Student: The target is a PadR family transcriptional regulator from Actinomycetota.

Target sequence: MLDFAILGILTDGPLHGYELKRVLADSEHGFWTVSFGSLYPALRRLEKQGFVSVGTDGGPRRKVYQLTPEGKAHFQELLETPGAGDEDRAFTLKLSFFRFLDPDSRLGVLERRRAYLTTRLAQSRKSMKDSANRTKRRMDDYTLALMNRSVSSTEADIAWLDELIENERAARPKRKPRRVRGTAPEATEI

Starting minibinder: EELTADEIYDEIEDLAEDVFEESENGEISEEKTDKFFSTYFRYEYIDDKEELEEILEKMKSIL

This is the structural model for those sequences.
């Protein structure tokens, strides 16, 4: 996840290591606990893979990290790739970079995530029933609270995805508007 | 003769590469790796030879 977030942040332009850590700590990306000790190995791996390059800015020892063309292509592919087993945090991180996807790709990612969560909800409900049946006469209150919270959280996430999907579908162009010919303002000749 | 600021900087980068490879191979603890690279990044904009020597000595002391 850290490597993916670095690629996404660098899509907006080159950054120094200190600036990159500060942007990663932004609540939108959820890397509040990223240390510099985790950051260097991630940057070095991305550099060795050819996805990030190191340059200079204003001095021979002032490193600037930037996305290569290969890194940009790889990031775009990761955004679009179906995350059938994506953890909730990994999916939330993808959403923070959705501005880099075209509308059809955004809708596809959202719909695949919704399908995954629907399956997970069914499995959670079954697991809760099976656990209740297997324990003696009662499940302890905290285990029941955790199971109920898991079900409710997944239901809320599905409802939220339904809203996002509806918004994406509503924002899609239906057809190109036509101007009335002969009387329309001469605004464009597209 | 005494090392230049550029030579000290190169030594810092060589050491960082060695520690990176050791960490990827599982030859160094995560605790040491975190402490080492936190020290490395703390002085990202340093041009002064004496400060670079201090960074290098701190980095070596962690290992």
């Amino acid at each position: 996840m850290l490597d993916f977030a670095i690629l996404g942040i660098l899509t907006d332009g080159p950054l120094h290591g200190y600036e990159l850590k500060r942007v990663l700590a932004d609540s939108e990306h959820g890397f509040w606990t990223v240390s510099f000790g985790s950051l260097y190995p991630a940057l070095r791996r991305l550099e060795k893979q050819g996805f990030v390059s190191v340059g200079t800015d204003g001095g021979p020892r002032r490193k600037v990290y930037q996305l290569t063309p290969e890194g940009k292509a790889h990031f775009q592919e990761l955004l679009e790739t179906p995350g059938a087993g994506d953890e909730d945090r990994a999916f939330t991180l993808k959403l923070s970079f959705f501005r880099f996807l075209d509308p059809d790709s955004r809708l596809g990612v959202l719909e695949r995530r919704r399908a995954y969560l629907t399956t997970r909800l069914a499995q959670s409900r079954k697991s809760m029933k099976d656990s209740a049946n297997r324990t003696k006469r009662r499940m302890d209150d905290y285990t029941l609270a955790l199971m109920n919270r898991s079900v409710s959280s997944t239901e809320a996430d599905i409802a939220w995805l339904d809203e996002l999907i509806e918004n994406e579908r509503a924002a899609r162009p239906k057809r190109k508007p036509r101007r009335v010919r002969g009387t329309a303002p001469e605004a464009t000749e597209i | 003769e005494e090392l230049t600021a550029d030579e000290i900087y190169d030594e810092i980068e060589d050491l960082a590469e060695d520690v990176f490879e050791e960490s990827e191979n599982g030859e160094i603890s995560e605790e040491k790796t975190d402490k080492f690279f936190s020290t490395y990044f703390r002085y990202e904009y340093i041009d002064d030879k004496e400060e670079l020597e201090e960074i290098l000595e701190k980095m070596k002391s962690i290992l």

Every structure and outcome here is a prediction, with no binding measurements behind it.

What happens in the first trial, with binder edits E13W and E24F?

Tutor: The pair is computed to be strongly unfavorable, and no reliable pose emerges. In the starting design, our baseline, these first-helix glutamates form salt bridges, E13 with target K63 and E24 with target R45. Aromatic rings cannot replace that charge pairing, though neither edit can be blamed individually.

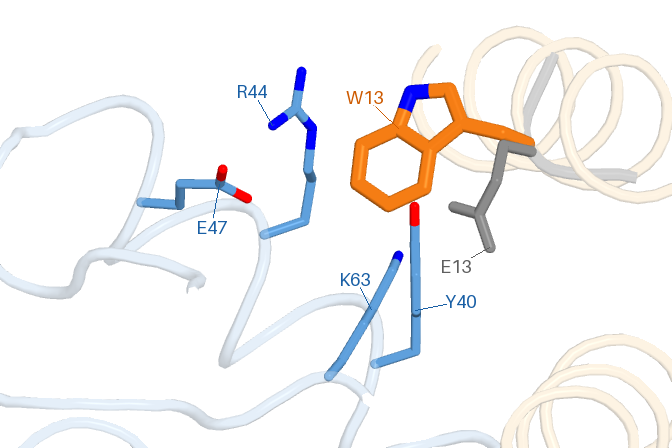
E13W overlaid on the baseline pose near target Y40, R44, E47 and K63, with the old side chain gray, the new one orange and target residues blue. These views use one predicted model apiece and draw its polar contacts as dashes; the text counts only contacts that most of the models share.

Student: What about E13K, Y40L and L52M?

Tutor: These are also computed to be strongly unfavorable, leaving the binder's placement uncertain. Binder Y40, on the second helix, lies against the target's own Y40 and hydrogen-bonds to target K63, a bond leucine's side chain cannot make. E13K reverses a charge, while third-helix L52 only grazes target R61. Their separate effects are unresolved.

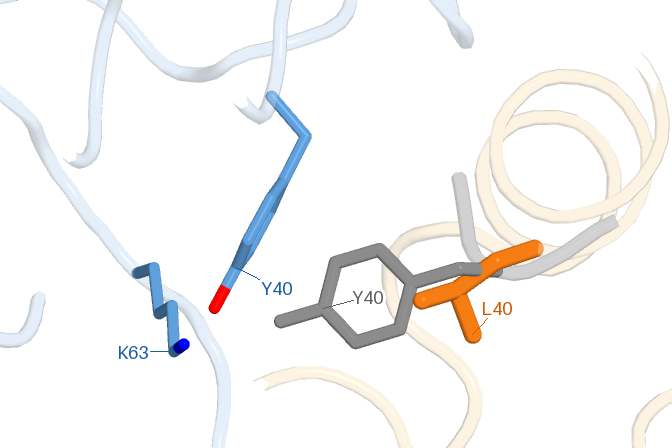
Y40L overlaid on the baseline pose beside target Y40 and K63.

Student: And F20D, D34E and Y40R?

Tutor: The combination is computed to be highly unfavorable, with no dependable pose. Binder F20 rests against target Y40, P41, R44, R45 and K48, a surface that small, charged aspartate probably covers poorly. But binder Y40 loses its ring too, and peripheral D34 lengthens, so the cause is uncertain.

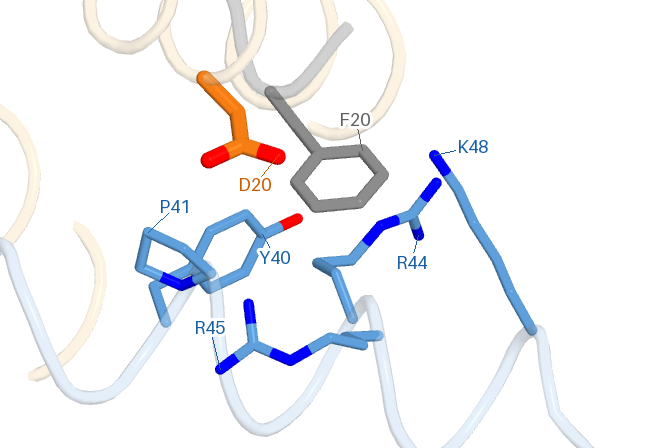
F20D with target Y40, P41, R44, R45 and K48.

Student: What does F37W do?

Tutor: It is computed to be favorable and becomes the baseline. On the second helix, tryptophan keeps phenylalanine's contacts with target F36, G37, Y40 and P41 and also reaches R44. The larger ring plausibly covers this helical patch better. Binder E13 gains a salt bridge to target R44, although binder D47 loses its bridge to target R61.

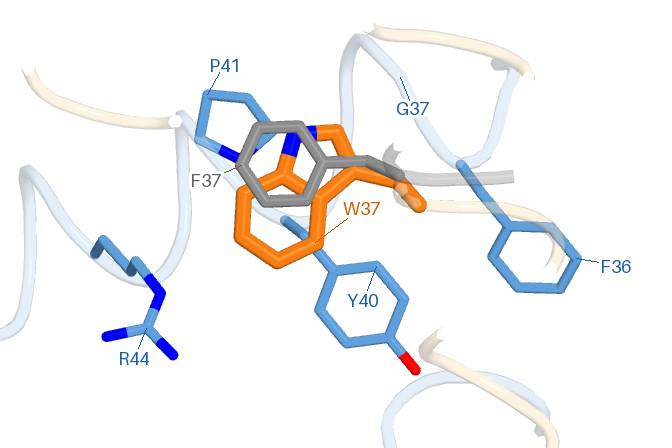
F37W with target F36, G37, Y40, P41 and R44.

Student: How do E17D and F20I fare?

Tutor: Together they are computed to be unfavorable. Binder E17 pairs with target R44 and K48, whereas the shorter aspartate holds only R44. Isoleucine at 20 still meets target P41 and R44 but no longer R45 or K48, and binder E24 loses its salt bridge. Both replacements seem short of reach.

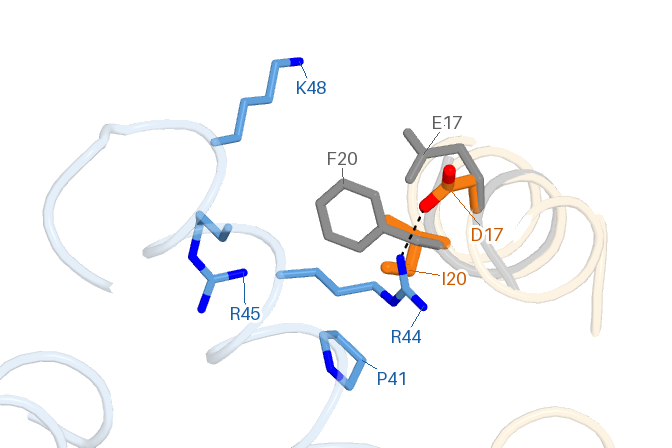
F20I and E17D with target P41, R44, R45 and K48.

Student: Suppose D34E joins E17D and F20I?

Tutor: That is likewise computed to be unfavorable against the baseline. Binder 34 trades a hydrogen bond with target S35 for bonds to the backbone of F36 and G37. The first-helix losses persist, however, and the new bonds apparently fail to offset them.

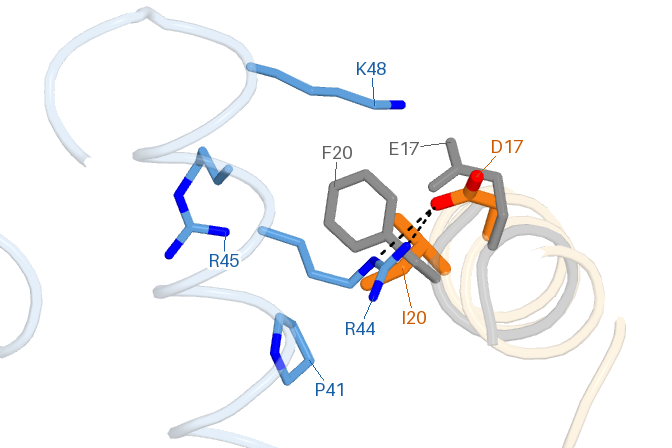
F20I and E17D, in the variant also carrying D34E, with target P41, R44, R45 and K48.

Student: And F20I alone?

Tutor: By itself it is computed to be unfavorable. Isoleucine touches only target R44, and the bridge from binder E24 to target R45 again disappears. This suggests that a broad, flat ring suits the proline and the long stems of the basic side chains better than a compact, branched group does.

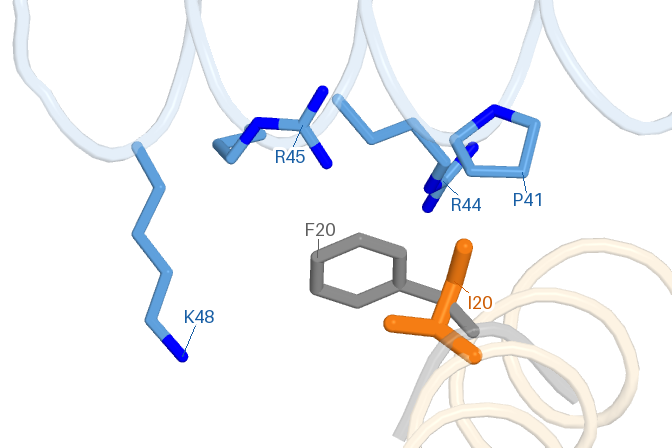
F20I with target P41, R44, R45 and K48.

Student: What comes of F41L, E44D and D47E?

Tutor: The set is computed to be unfavorable. Leucine retains binder F41's contacts with target Y18, F36 and Y40 and adds K21, while loop position 47 stays marginal. Shortening second-helix E44 preserves its bond to the target G17 backbone but loses those to Y40 and Y65. That may be the cost, though the edit is not isolated.

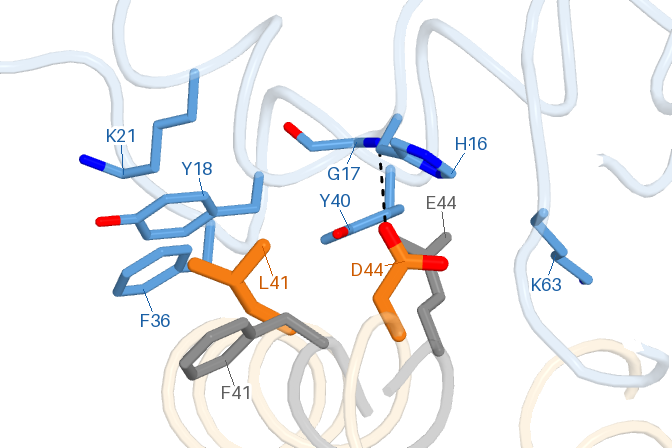
E44D and F41L with target H16, G17, Y18, K21, F36, Y40 and K63.

Student: How about D34F and Y43I?

Tutor: This trial is computed to be unfavorable. Phenylalanine lies against target S35 and G37 but gives up aspartate's hydrogen bond to S35, and binder W37 loses touch with target F36. Binder 43 hardly meets target R61 in either form. Perhaps the added bulk at 34 disturbs the neighboring packing.

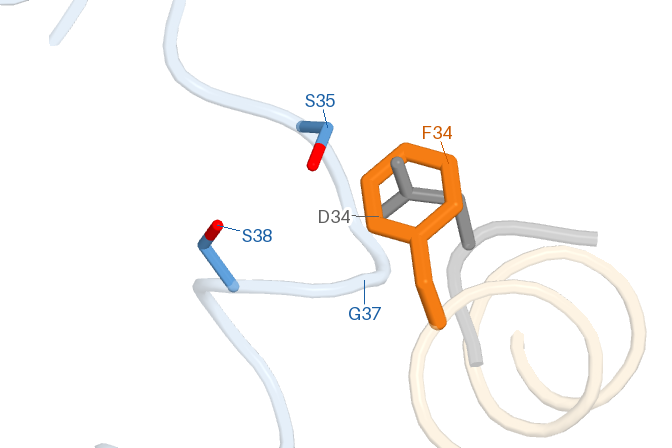
D34F with target S35, G37 and S38.

Student: What is the result for F41H?

Tutor: It is computed to be strongly unfavorable, yielding no trustworthy pose. Binder F41 sits among the target aromatics Y18, F36 and Y40. Histidine is smaller and more polar, so with these neighbors it may supply too little hydrophobic contact.

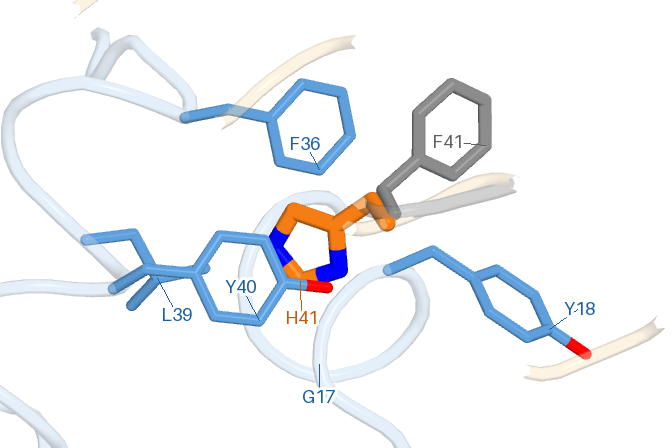
F41H overlaid on the baseline pose near target G17, Y18, F36, L39 and Y40.

Student: And T33N, S38W and F41H together?

Tutor: The trio is computed to be favorable, and all three enter the baseline. Binder T33 and S38 scarcely reach the target, but N33 hydrogen-bonds to the target G37 backbone and W38 rests on target F36. H41 contacts target F36 and Y40. The added contacts may compensate for histidine's polarity, though we cannot tell which companion edit matters more.

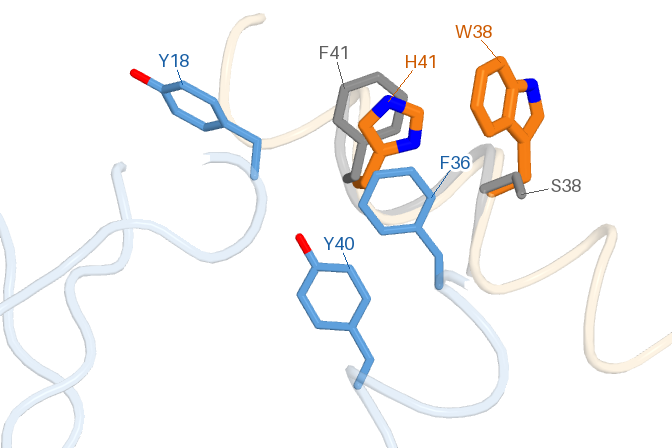
F41H and S38W with target Y18, F36 and Y40.

Student: What follows from F20W and W37L?

Tutor: They are computed to be very unfavorable, and the pose becomes unreliable. Both binder rings contact target P41 and R44. Enlarging one might crowd that patch, while swapping the other for leucine might leave it underfilled. Either could be responsible.

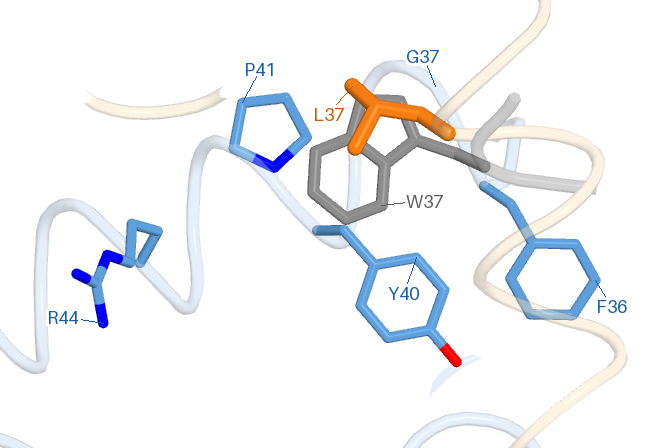
W37L with target F36, G37, Y40, P41 and R44.

Student: What does E13K do alone?

Tutor: It is computed to be about neutral, so the baseline stands. The salt bridges to target R44 and K63 vanish, and lysine finds no lasting partner. Those bridges appear dispensable here, which cautions against blaming position 13 for the earlier setbacks.

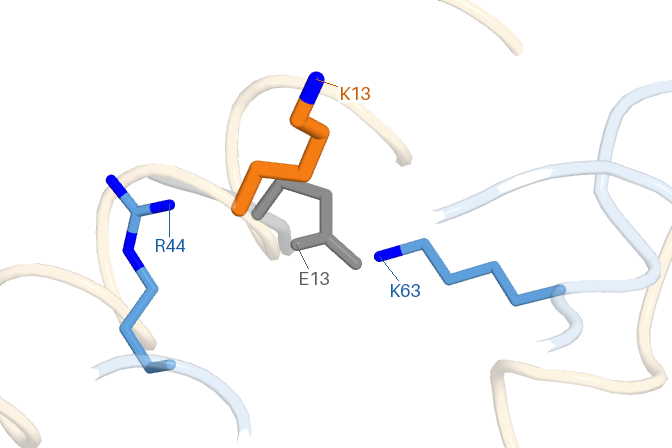
E13K with target R44 and K63.

Student: How do Y9N and E44Q turn out?

Tutor: The pair is computed to be favorable and is carried forward. First-helix N9 touches target R61 as tyrosine did. Q44 keeps the hydrogen bond to target Y40 and adds backbone bonds with target R62 and K63, while binder I46 bonds to R61 through its backbone. Binder D6 loses its bridge to R61. Glutamine's amide can donate as well as accept hydrogen bonds, which may suit this loop and strand, but the two edits share the credit.

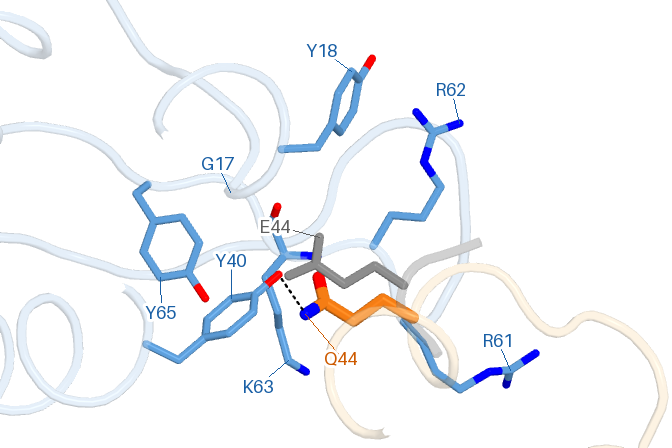
E44Q with target G17, Y18, Y40, R61, R62, K63 and Y65.

Student: And W38V with I46T?

Tutor: Their effect is computed to be roughly neutral, and neither is kept. Valine only brushes target F36, so the tryptophan's packing seems inessential in this setting. Loop position 46 retains its bond to target R61, as expected for a bond made by the backbone.

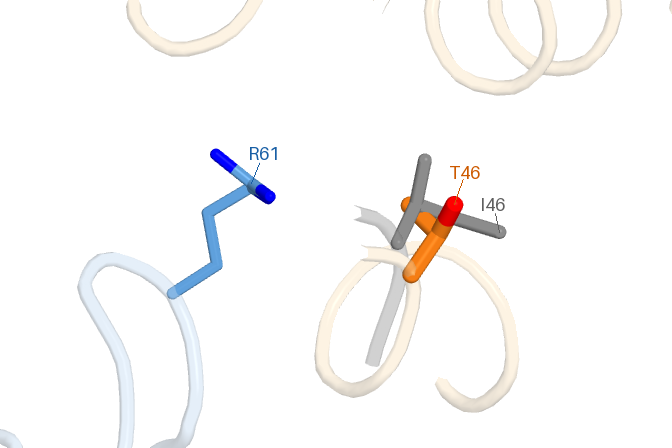
I46T with target R61.

Student: What about N9D, E13L and Y43D?

Tutor: These are computed to be strongly unfavorable. D9 gains a salt bridge to target R61, but D43 drops tyrosine's packing against it. L13 loses the bridges to target R44 and K63, and binder Y40 loses its bond to R44. Since E13K was tolerated earlier, the missing bridges alone are an unconvincing explanation.

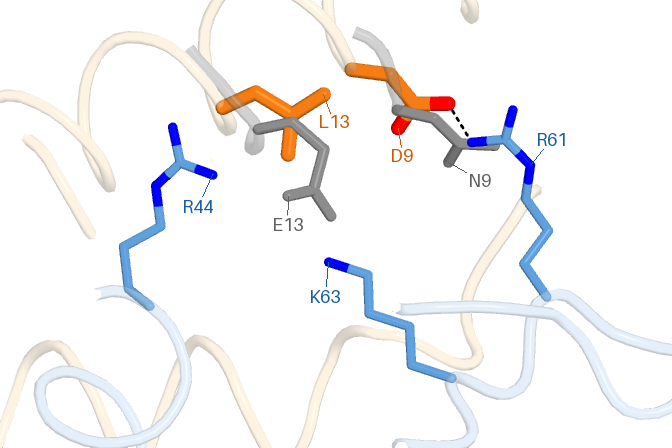
E13L and N9D with target R44, R61 and K63.

Student: What happens with F20K and D47A?

Tutor: This pairing is computed to be strongly unfavorable, with no credible pose. Binder D47 has little contact to lose. Lysine at 20 removes the ring and brings positive charge toward target R44, R45 and K48, making it the likelier, though unproven, cause.

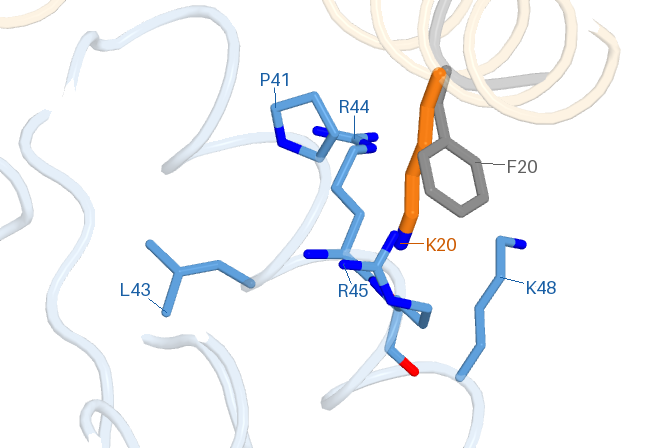
F20K overlaid on the baseline pose near target P41, L43, R44, R45 and K48.

Student: Which design is best overall?

Tutor: The one carrying Y9N, T33N, F37W, S38W, F41H and E44Q. Relative to the start it is computed to be strongly favorable, with a confidently predicted interface.

Final sequence: EELTADEINDEIEDLAEDVFEESENGEISEEKNDKFWWTYHRYQYIDDKEELEEILEKMKSIL

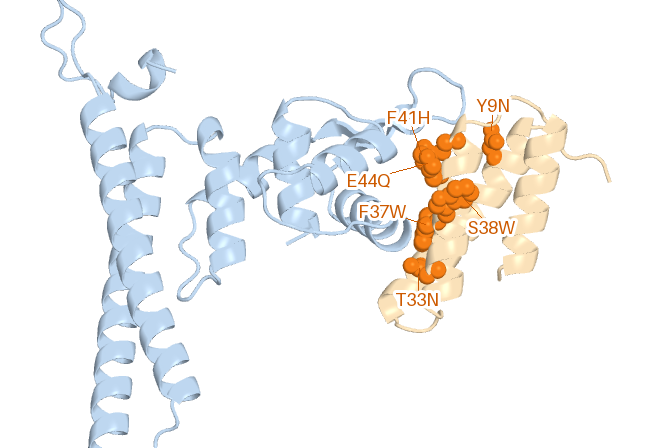
The final complex, with the target pale blue, the binder pale orange and side chains that differ from the start as orange spheres.

Student: What does this target want from a binder?

Tutor: The predictions favor an aromatic core over the target helix running from F36 to K48, with phenylalanine at binder 20 and tryptophan at 37. Binder Y40 contributes both packing and a hydrogen bond, though it never changes alone. Acidic E17 and E24 complement target R44, K48 and R45, while the charge at binder 13 appears less important.

At binder 41, they favor phenylalanine against the target's aromatics, or histidine when introduced with N33 and W38. Toward target R61 through K63, they favor a long, neutral hydrogen-bonding glutamine at 44, together with N9.

The changes to avoid are a smaller or charged residue at binder 20, histidine at 41 without support, and probably shortening 17, 37 or 44, although those three are only shortened alongside other edits.